Interviewer: The target is a bacterial deoxyuridine 5'-triphosphate nucleotidohydrolase, which hydrolyses dUTP. The site lies near its N-terminus, mostly on loops with a short stretch of strand.

The target sequence is: MQRRLIQARIVNPLLGTDAIPLPDYATGGSAALDLRACLEAPVTLAPGERLPVPTGLALNMMDPGLVAIVASRSGLSLKHGIRVAQGIGVIDADYHGEIKVLLANDGGAPYAIQPGERIAQLLFQPVVQVGLHLVGAFDTATERGEGGFGSTGRH

The binder is a nanobody, numbered sequentially, that starts as: ELQLVESGGGLVQAGGSLTVSCAASGFTFSKRWMGWSRQAPGKERELVAMISTRGFPAYADTVEGRFTISRDNAKNTLYLQMNSLKPEDTAMYYCVALRPGYLELNLLGLFYWGQGTQVTVSG

This is the structural model for those sequences.
């Protein structure tokens, strides 16, 4: 239940004002912070176009076991076809630069991104870093084995 | 203009509890992220708790589980309940309010600061 402090920097003076509030959770049960467009004026995103939209926020998680993920807002995607272009944004624990949301317009009409508009959500997730122990064969067989794409559904 | 006035500090035995408070004026309290920072003798200032405009608190690892930040928007007052106090919690405790539109990238410049209230934990 307890929220953890991580280091954050405001890298644009527009962030943290009434017009462009600092990211916060919407409710006590929200999984993600709202990310807002940190813009001086509206910017139009044409159909098929992609645009990195600044947020004015930079992070230092100081924990390589933590990743920040930028995800689309469902309402914006449903109503206007606006999404995070690469699917999700992955923000490494050692990335200290401004978080920018790469928005894509898969809709049929131009979309004007307004200053302070909630354009994405930012969630934090535990992550495991691994080393690859290369082997010639796996020690144990599984029902799936080396088969993919429905191999266990024979019969 | 903007004022943050802390109170409630004092001497307390290790294992004890203490609540400090901050009376705020000169700004719209409910629209401001608020917090507590502390400075122990010979140490740098450390942000120990923050609370959002919606009342969602967050804590530094060093105090999580022992401290509770809260705000009363009707009274323009910020609180820090400190339980299970340790000698290491001895510090000047400052009320802080996030400055809007500030670009200076150091802790002192990110916030408006109160005068502080001393908390001393004796073992």
């Amino acid at each position: 239940m307890q929220r953890r402090l991580i280091q954050a920097r405001i890298v644009n003076p527009l962030l943290g004002t009434d017009a462009i509030p600092l990211p916060d959770y919407a409710t006590g049960g929200s999984a993600a912070l709202d990310l807002r467009a940190c813009l001086e004026a509206p910017v139009t995103l044409a159909p098929g176009e992609r645009l990195p939209v600044p947020t004015g926020l930079a992070l230092n998680m100081m924990d390589p076991g933590l990743v920040a993920i930028v995800a689309s807002r469902s309402g914006l995607s449903l109503k206007h076809g606006i999404r995070v272009a690469q699917g999700i944004g992955v923000i490494d624990a050692d990335y200290h630069g401004e978080i920018k949301v790469l928005l894509a317009n898969d809709g049929g009409a131009p979309y004007a991104i307004q200053p302070g508009e909630r354009i994405a959500q930012l969630l934090f997730q535990p992550v495991v870093q691994v080393g690859l122990h290369l082997v010639g064969a796996f020690d144990t067989a599984t029902e799936r084995g080396e088969g993919g794409f429905g191999s266990t559904g024979r019969h | 203009e903007l004022q943050l006035v802390e109170s409630g500090g004092g001497l307390v035995q290790a294992g004890g509890s203490l609540t400090v408070s901050c009376a705020a004026s000169g700004f719209t309290f409910s629209k401001r992220w608020m917090g507590w920072s502390r400075q122990a003798p010979g140490k740098e200032r450390e942000l120990v708790a923050m609370i959002s405009t919606r009342g969602f608190p967050a804590y530094a690892d060093t105090v999580e589980g022992r401290f509770t930040i809260s705000r009363d928007n009707a009274k323009n007052t910020l609180y820090l309940q400190m339980n299970s106090l340790k000698p290491e919690d001895t510090a000047m405790y400052y009320c802080v309010a996030l400055r809007p539109g500030y670009l200076e990238l150091n802790l002192l410049g990110l916030f408006y600061w109160g005068q502080g209230t001393q908390v001393t934990v004796s073992g």

How should we read the outcomes?

Designer: Every gain, loss or neutral effect is a computed estimate, as is every structure, and none is a measurement.

Interviewer: The first trial is F56S. In the binder's CDR2, F56 lies against target R3 and the loop from Y25 to G28. What happens?

Designer: The variant ranks far worse, with no reliable pose. Serine is probably too short to replace the ring's packing with useful contacts of its own.

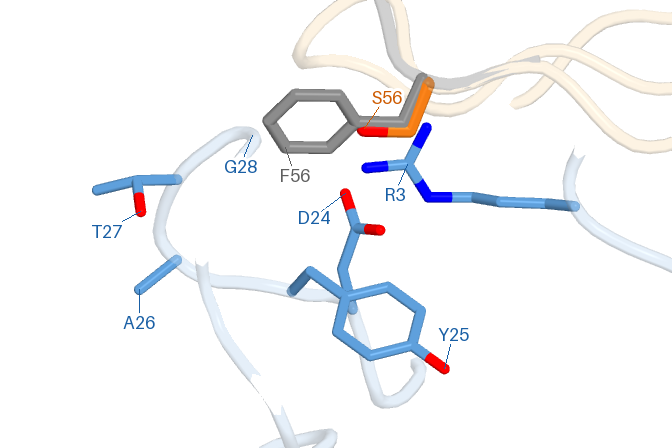
F56S laid onto the parent's pose, with the old side chain gray, the new one orange, and target R3 and D24 to G28 blue. Each close-up shows one of several predicted models, with close polar atoms joined by dashes; a bond that most other predictions lack is treated as absent in the text.

Interviewer: What about L105R, where the CDR3 leucine rests on target R9?

Designer: It ranks better and becomes the parent sequence. R105 puts a positive charge near R9, which would normally repel it, so that contact doesn't explain the gain. Binder L98 now meets target L22, which may contribute.

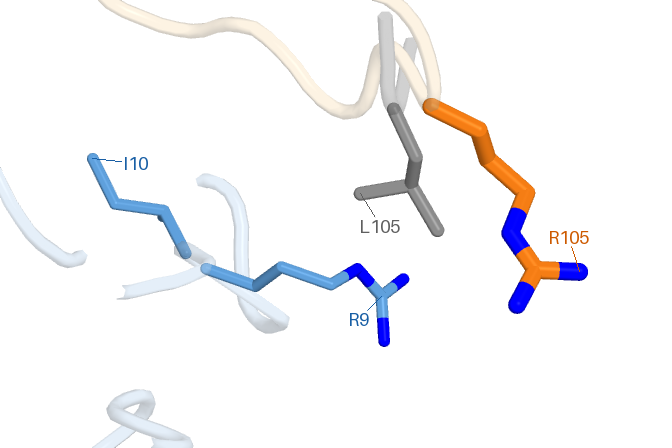
L105R beside target R9 and I10.

Interviewer: Y102H changes a CDR3 tyrosine that grazes target I10 and P13. How does it fare?

Designer: It is predicted to be advantageous and is carried forward with L105R. The smaller histidine only brushes I10, leaving the reason unclear.

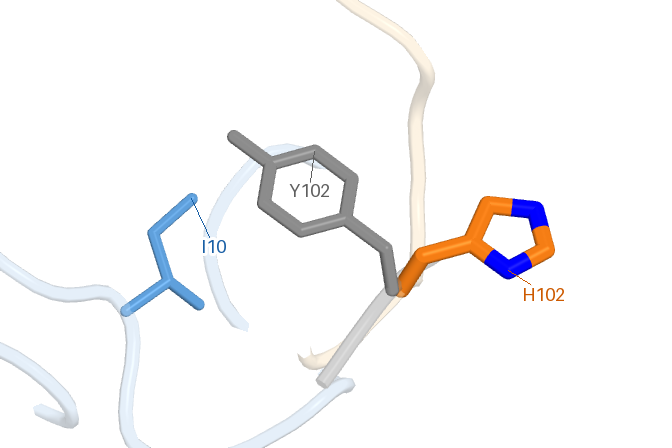
Y102H beside target I10.

Interviewer: F56I/N106G/L110G replaces the ring on the target's Y25 loop and two CDR3 residues without lasting target contacts. The result?

Designer: It underperforms badly in silico and has no dependable placement. Isoleucine may fit the loop poorly, or the glycines may loosen CDR3, but these effects can't be separated.

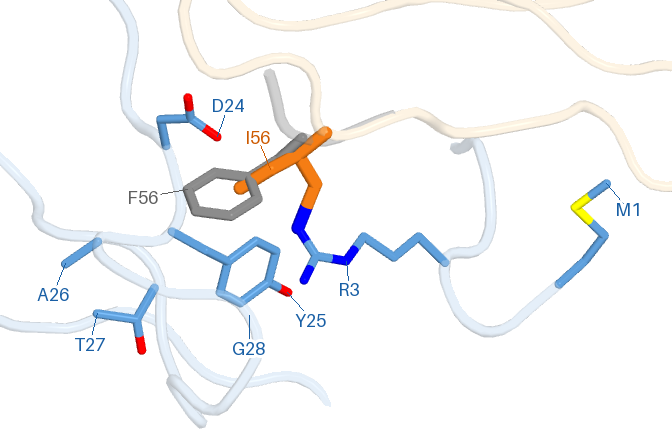
F56I with target R3 and D24 to G28.

Interviewer: And Y59L? This CDR2 tyrosine touches target Q2, while its backbone hydrogen-bonds to those of R3 and L5.

Designer: It is predicted to bind far worse. Leucine keeps those contacts, but binder D61 loses its packing against target R4. The tyrosine may help position the neighbouring framework, so preserving the backbone pairing seems insufficient.

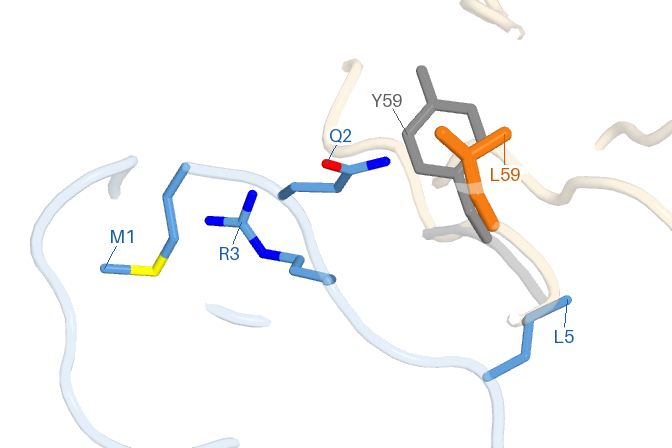
Y59L with target Q2, R3 and L5.

Interviewer: In CDR2, R54 hydrogen-bonds to the backbone of target Y25, close to the target's positively charged R36. What does R54Y do?

Designer: It ranks far worse, and no convincing pose emerges. Arginine's long reach and hydrogen-bond donors probably matter more than any repulsion from R36.

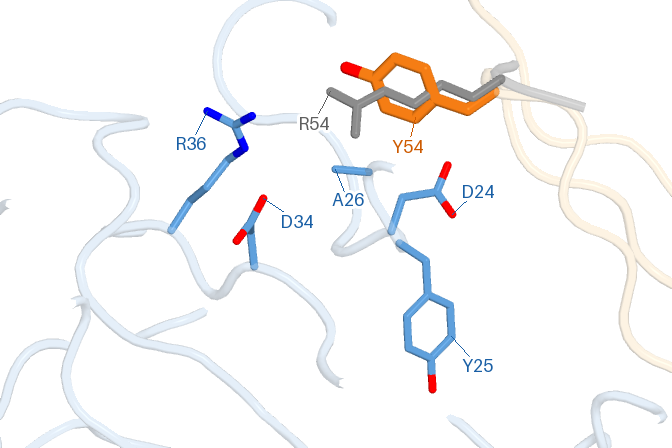
R54Y near target D24, Y25, A26 and R36.

Interviewer: L103T alters a CDR3 leucine lying along target I10, V11, N12 and P13. Does it matter?

Designer: The substitution is predicted to be tolerated, ranking about the same, and the parent sequence stays. Threonine touches the same stretch, suggesting that a large hydrophobic side chain is unnecessary here.

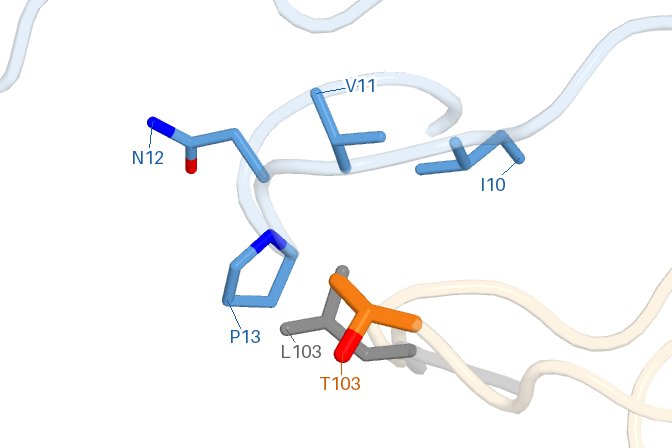
L103T along target I10 to P13.

Interviewer: What of A58F, where the small CDR2 alanine sits against target R3 and L5?

Designer: It ranks about level and isn't kept. The ring holds both contacts and reaches target Y25, but binder D61 and L98 lose their packing on target R4 and L22, respectively. The gain and losses may cancel.

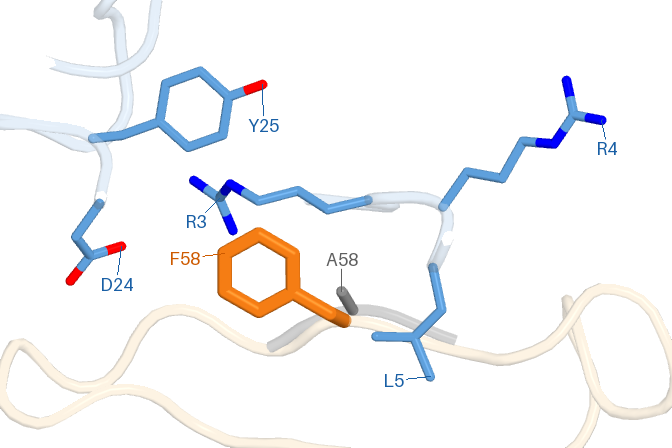
A58F among target R3, L5 and Y25.

Interviewer: Consider W33S/P57I/Y59K. In CDR1, W33 covers target L22 and D24. Binder P57 skims target R3, and Y59 pairs with the target's N-terminal backbone.

Designer: Together they are predicted to be very damaging, leaving no trustworthy pose. Losing two aromatic side chains at the interface is a plausible cause, though no single substitution can be blamed.

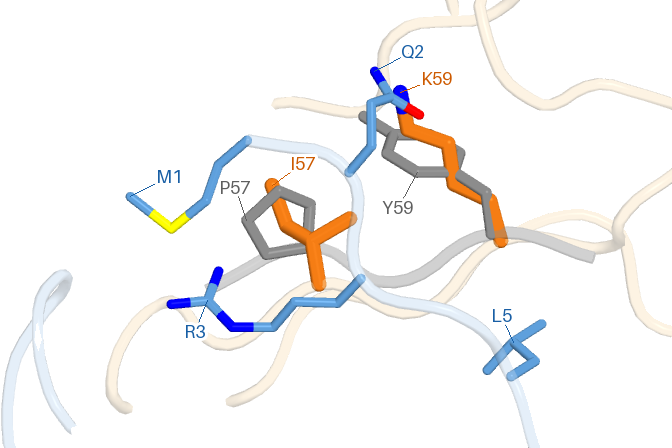
Y59K and P57I laid onto the parent's pose, near target Q2, R3 and L5.

Interviewer: How does A58E do, at that alanine against target R3 and L5?

Designer: It ranks far worse and can't be placed with confidence. Since phenylalanine fits, size alone is an unlikely cause. Burying a carboxylate beside the hydrophobic L5 probably costs more than nearby R3 can repay.

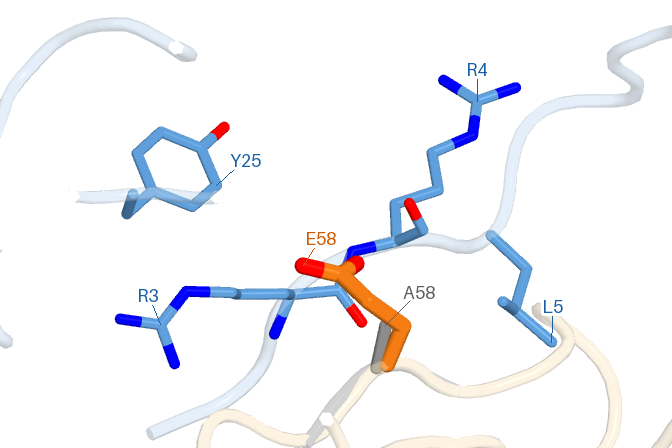
A58E laid onto the parent's pose, near target R3, R4, L5 and Y25.

Interviewer: R54K/F56I/L108D changes the arginine bonded to target Y25, the ring on the same target loop, and a CDR3 leucine with no regular target partner. What follows?

Designer: It is predicted to bind much worse. K54 only grazes target D24 to A26, without the hydrogen bond, and I56 keeps R3, Y25 and T27 but loses A26 and G28. D108 makes no stable contact. Binder F67 gains a backbone hydrogen bond to target Q2, but a looser hold on the loop may outweigh it.

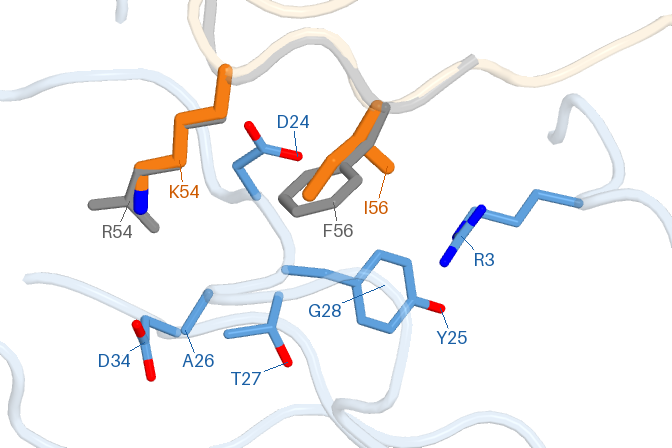
F56I and R54K with target R3 and D24 to G28.

Interviewer: And W33F alone, at the tryptophan over target L22 and D24?

Designer: It underperforms by a wide margin in silico, with no reliable pose. Being aromatic seems insufficient here, and the broader indole may be needed to fill the space.

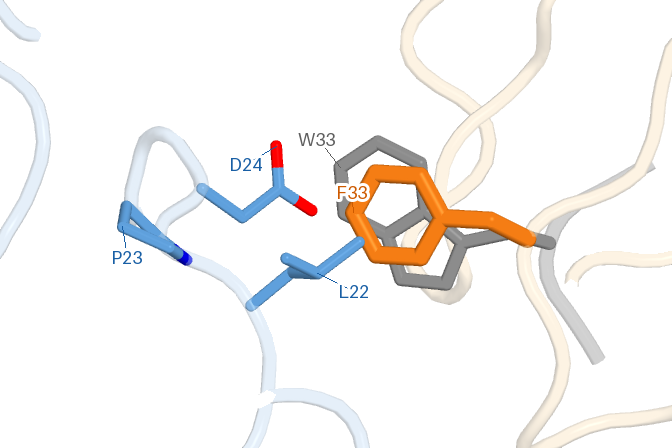
W33F beside target L22, P23 and D24.

Interviewer: R54G removes the side chain that bonds to target Y25 and lies near R36. Where does it rank?

Designer: It ranks far worse. Glycine barely reaches target D24, and the hydrogen bond is gone. As with tyrosine and lysine, losing that bond is a likely cause, perhaps compounded here by extra flexibility.

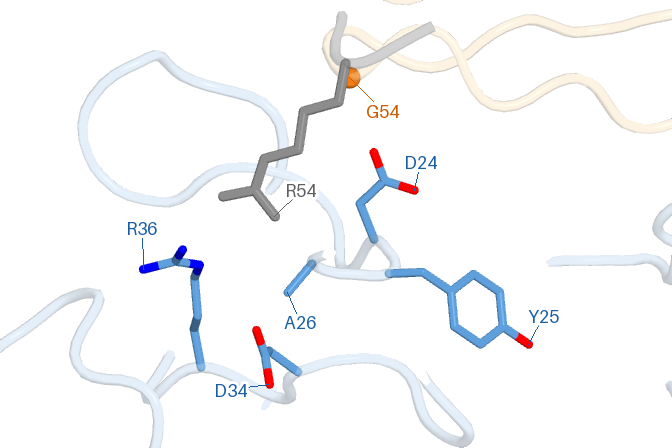
R54G near target D24, Y25, A26 and R36.

Interviewer: Take F56N/H102R/L103T. Binder F56 lies on target R3 and Y25 to G28, H102 brushes I10, and L103 follows I10 to P13.

Designer: This outperforms the parent sequence in silico and replaces it. N56 keeps the R3 contact and hydrogen-bonds to target D24 and the Y25 backbone. R102 still only brushes I10, T103 covers the same stretch, and binder R105 now rests against target R9. Asparagine may replace ring packing with polar bonds that serine is too short to make and isoleucine's side chain cannot form. Still, only L103T has a trial of its own, a neutral one, so the credit belongs to the combination.

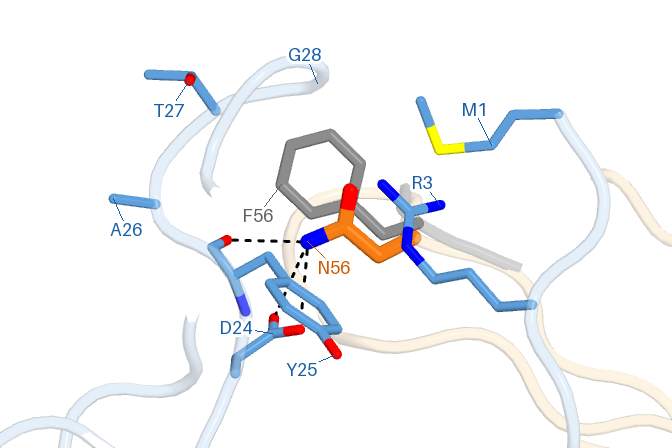
F56N with target R3, D24 and Y25.

Interviewer: What about W33F/L98Q/R102W? Binder W33 covers target L22 and D24, L98 in CDR3 also meets L22, and R102 skims I10.

Designer: It is predicted to be strongly damaging, despite new contacts. F33 keeps its partners, Q98 adds a hydrogen bond to the backbone of target G16, W102 spreads over I10 to P13, and binder R32 forms a salt bridge with target D18. However, T103 loses target I10 and V11, and D61 loses its packing on R4. W33F is a suspect, given its result alone. More contacts need not mean a better rank.

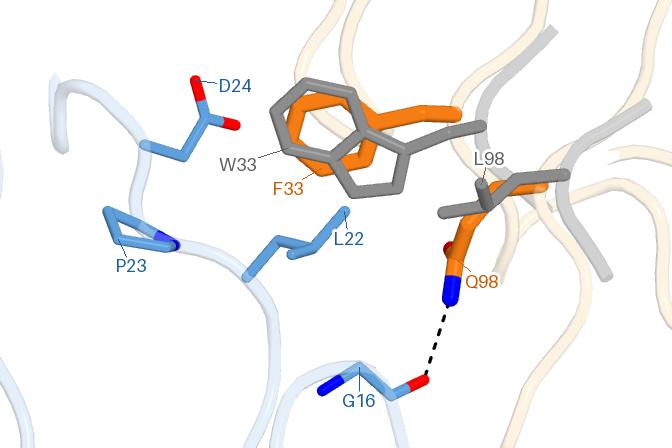
W33F and L98Q with target G16 and L22 to D24.

Interviewer: How does R54Y fare in this parent sequence, where the arginine bonds to target Y25 and also leans on A26?

Designer: It again ranks far worse. Tyrosine lies against target D24 and A26 but lacks the Y25 bond. Although N56 gains a hydrogen bond to target R3, binder L47 and M50 lose target L5, and A58 loses R3. That suggests a shift across the interface.

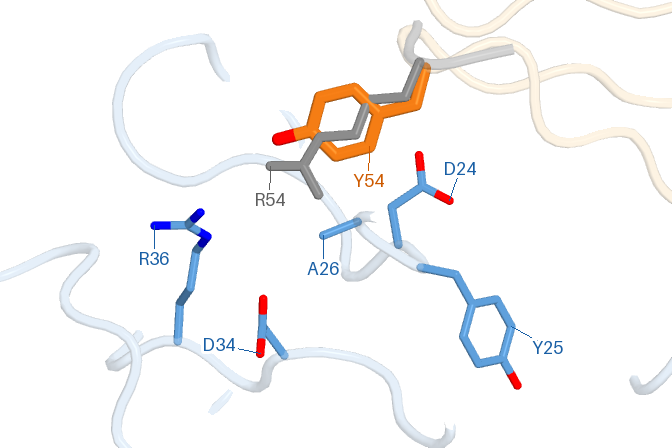
R54Y with target D24, Y25 and A26.

Interviewer: Which design ranks best overall?

Designer: The one carrying F56N/Y102R/L103T/L105R, which is predicted to bind far better than the start and has a confidently modelled interface.

Its sequence is: ELQLVESGGGLVQAGGSLTVSCAASGFTFSKRWMGWSRQAPGKERELVAMISTRGNPAYADTVEGRFTISRDNAKNTLYLQMNSLKPEDTAMYYCVALRPGRTERNLLGLFYWGQGTQVTVSG

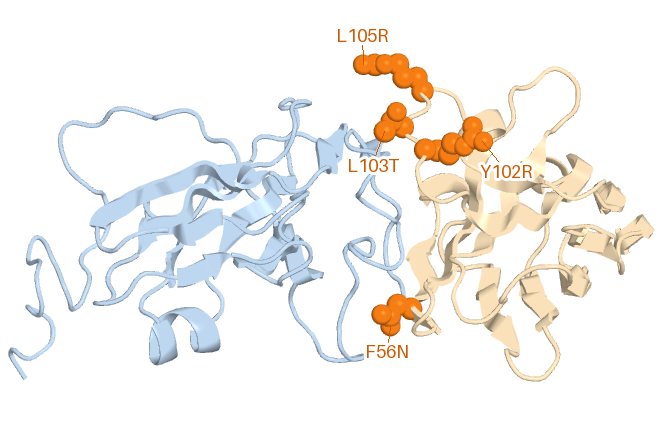
The final complex, with the target pale blue, the binder pale orange, and side chains differing from the start as orange spheres.

Interviewer: So what does this target want from a binder?

Designer: The predictions favor an interface carried by CDR2 and W33. Against the target's L22 to A26 loop, they favor tryptophan at 33, arginine at 54 to reach the Y25 backbone, and either a packing phenylalanine or, as in the best combination, a hydrogen-bonding asparagine at 56. Along the target's N-terminus, they favor tyrosine at 59 and an uncharged residue at 58.

Other binder contacts are untested by substitution: L47 and M50 on target L5, S52 bonded to D24, and D61 in a salt bridge with R4. CDR3 looks more permissive, accepting leucine or threonine at 103, with arginines at 102 and 105 in the best design.

The predictions argue against shrinking W33, replacing R54, or placing serine at 56, glutamate at 58 or leucine at 59.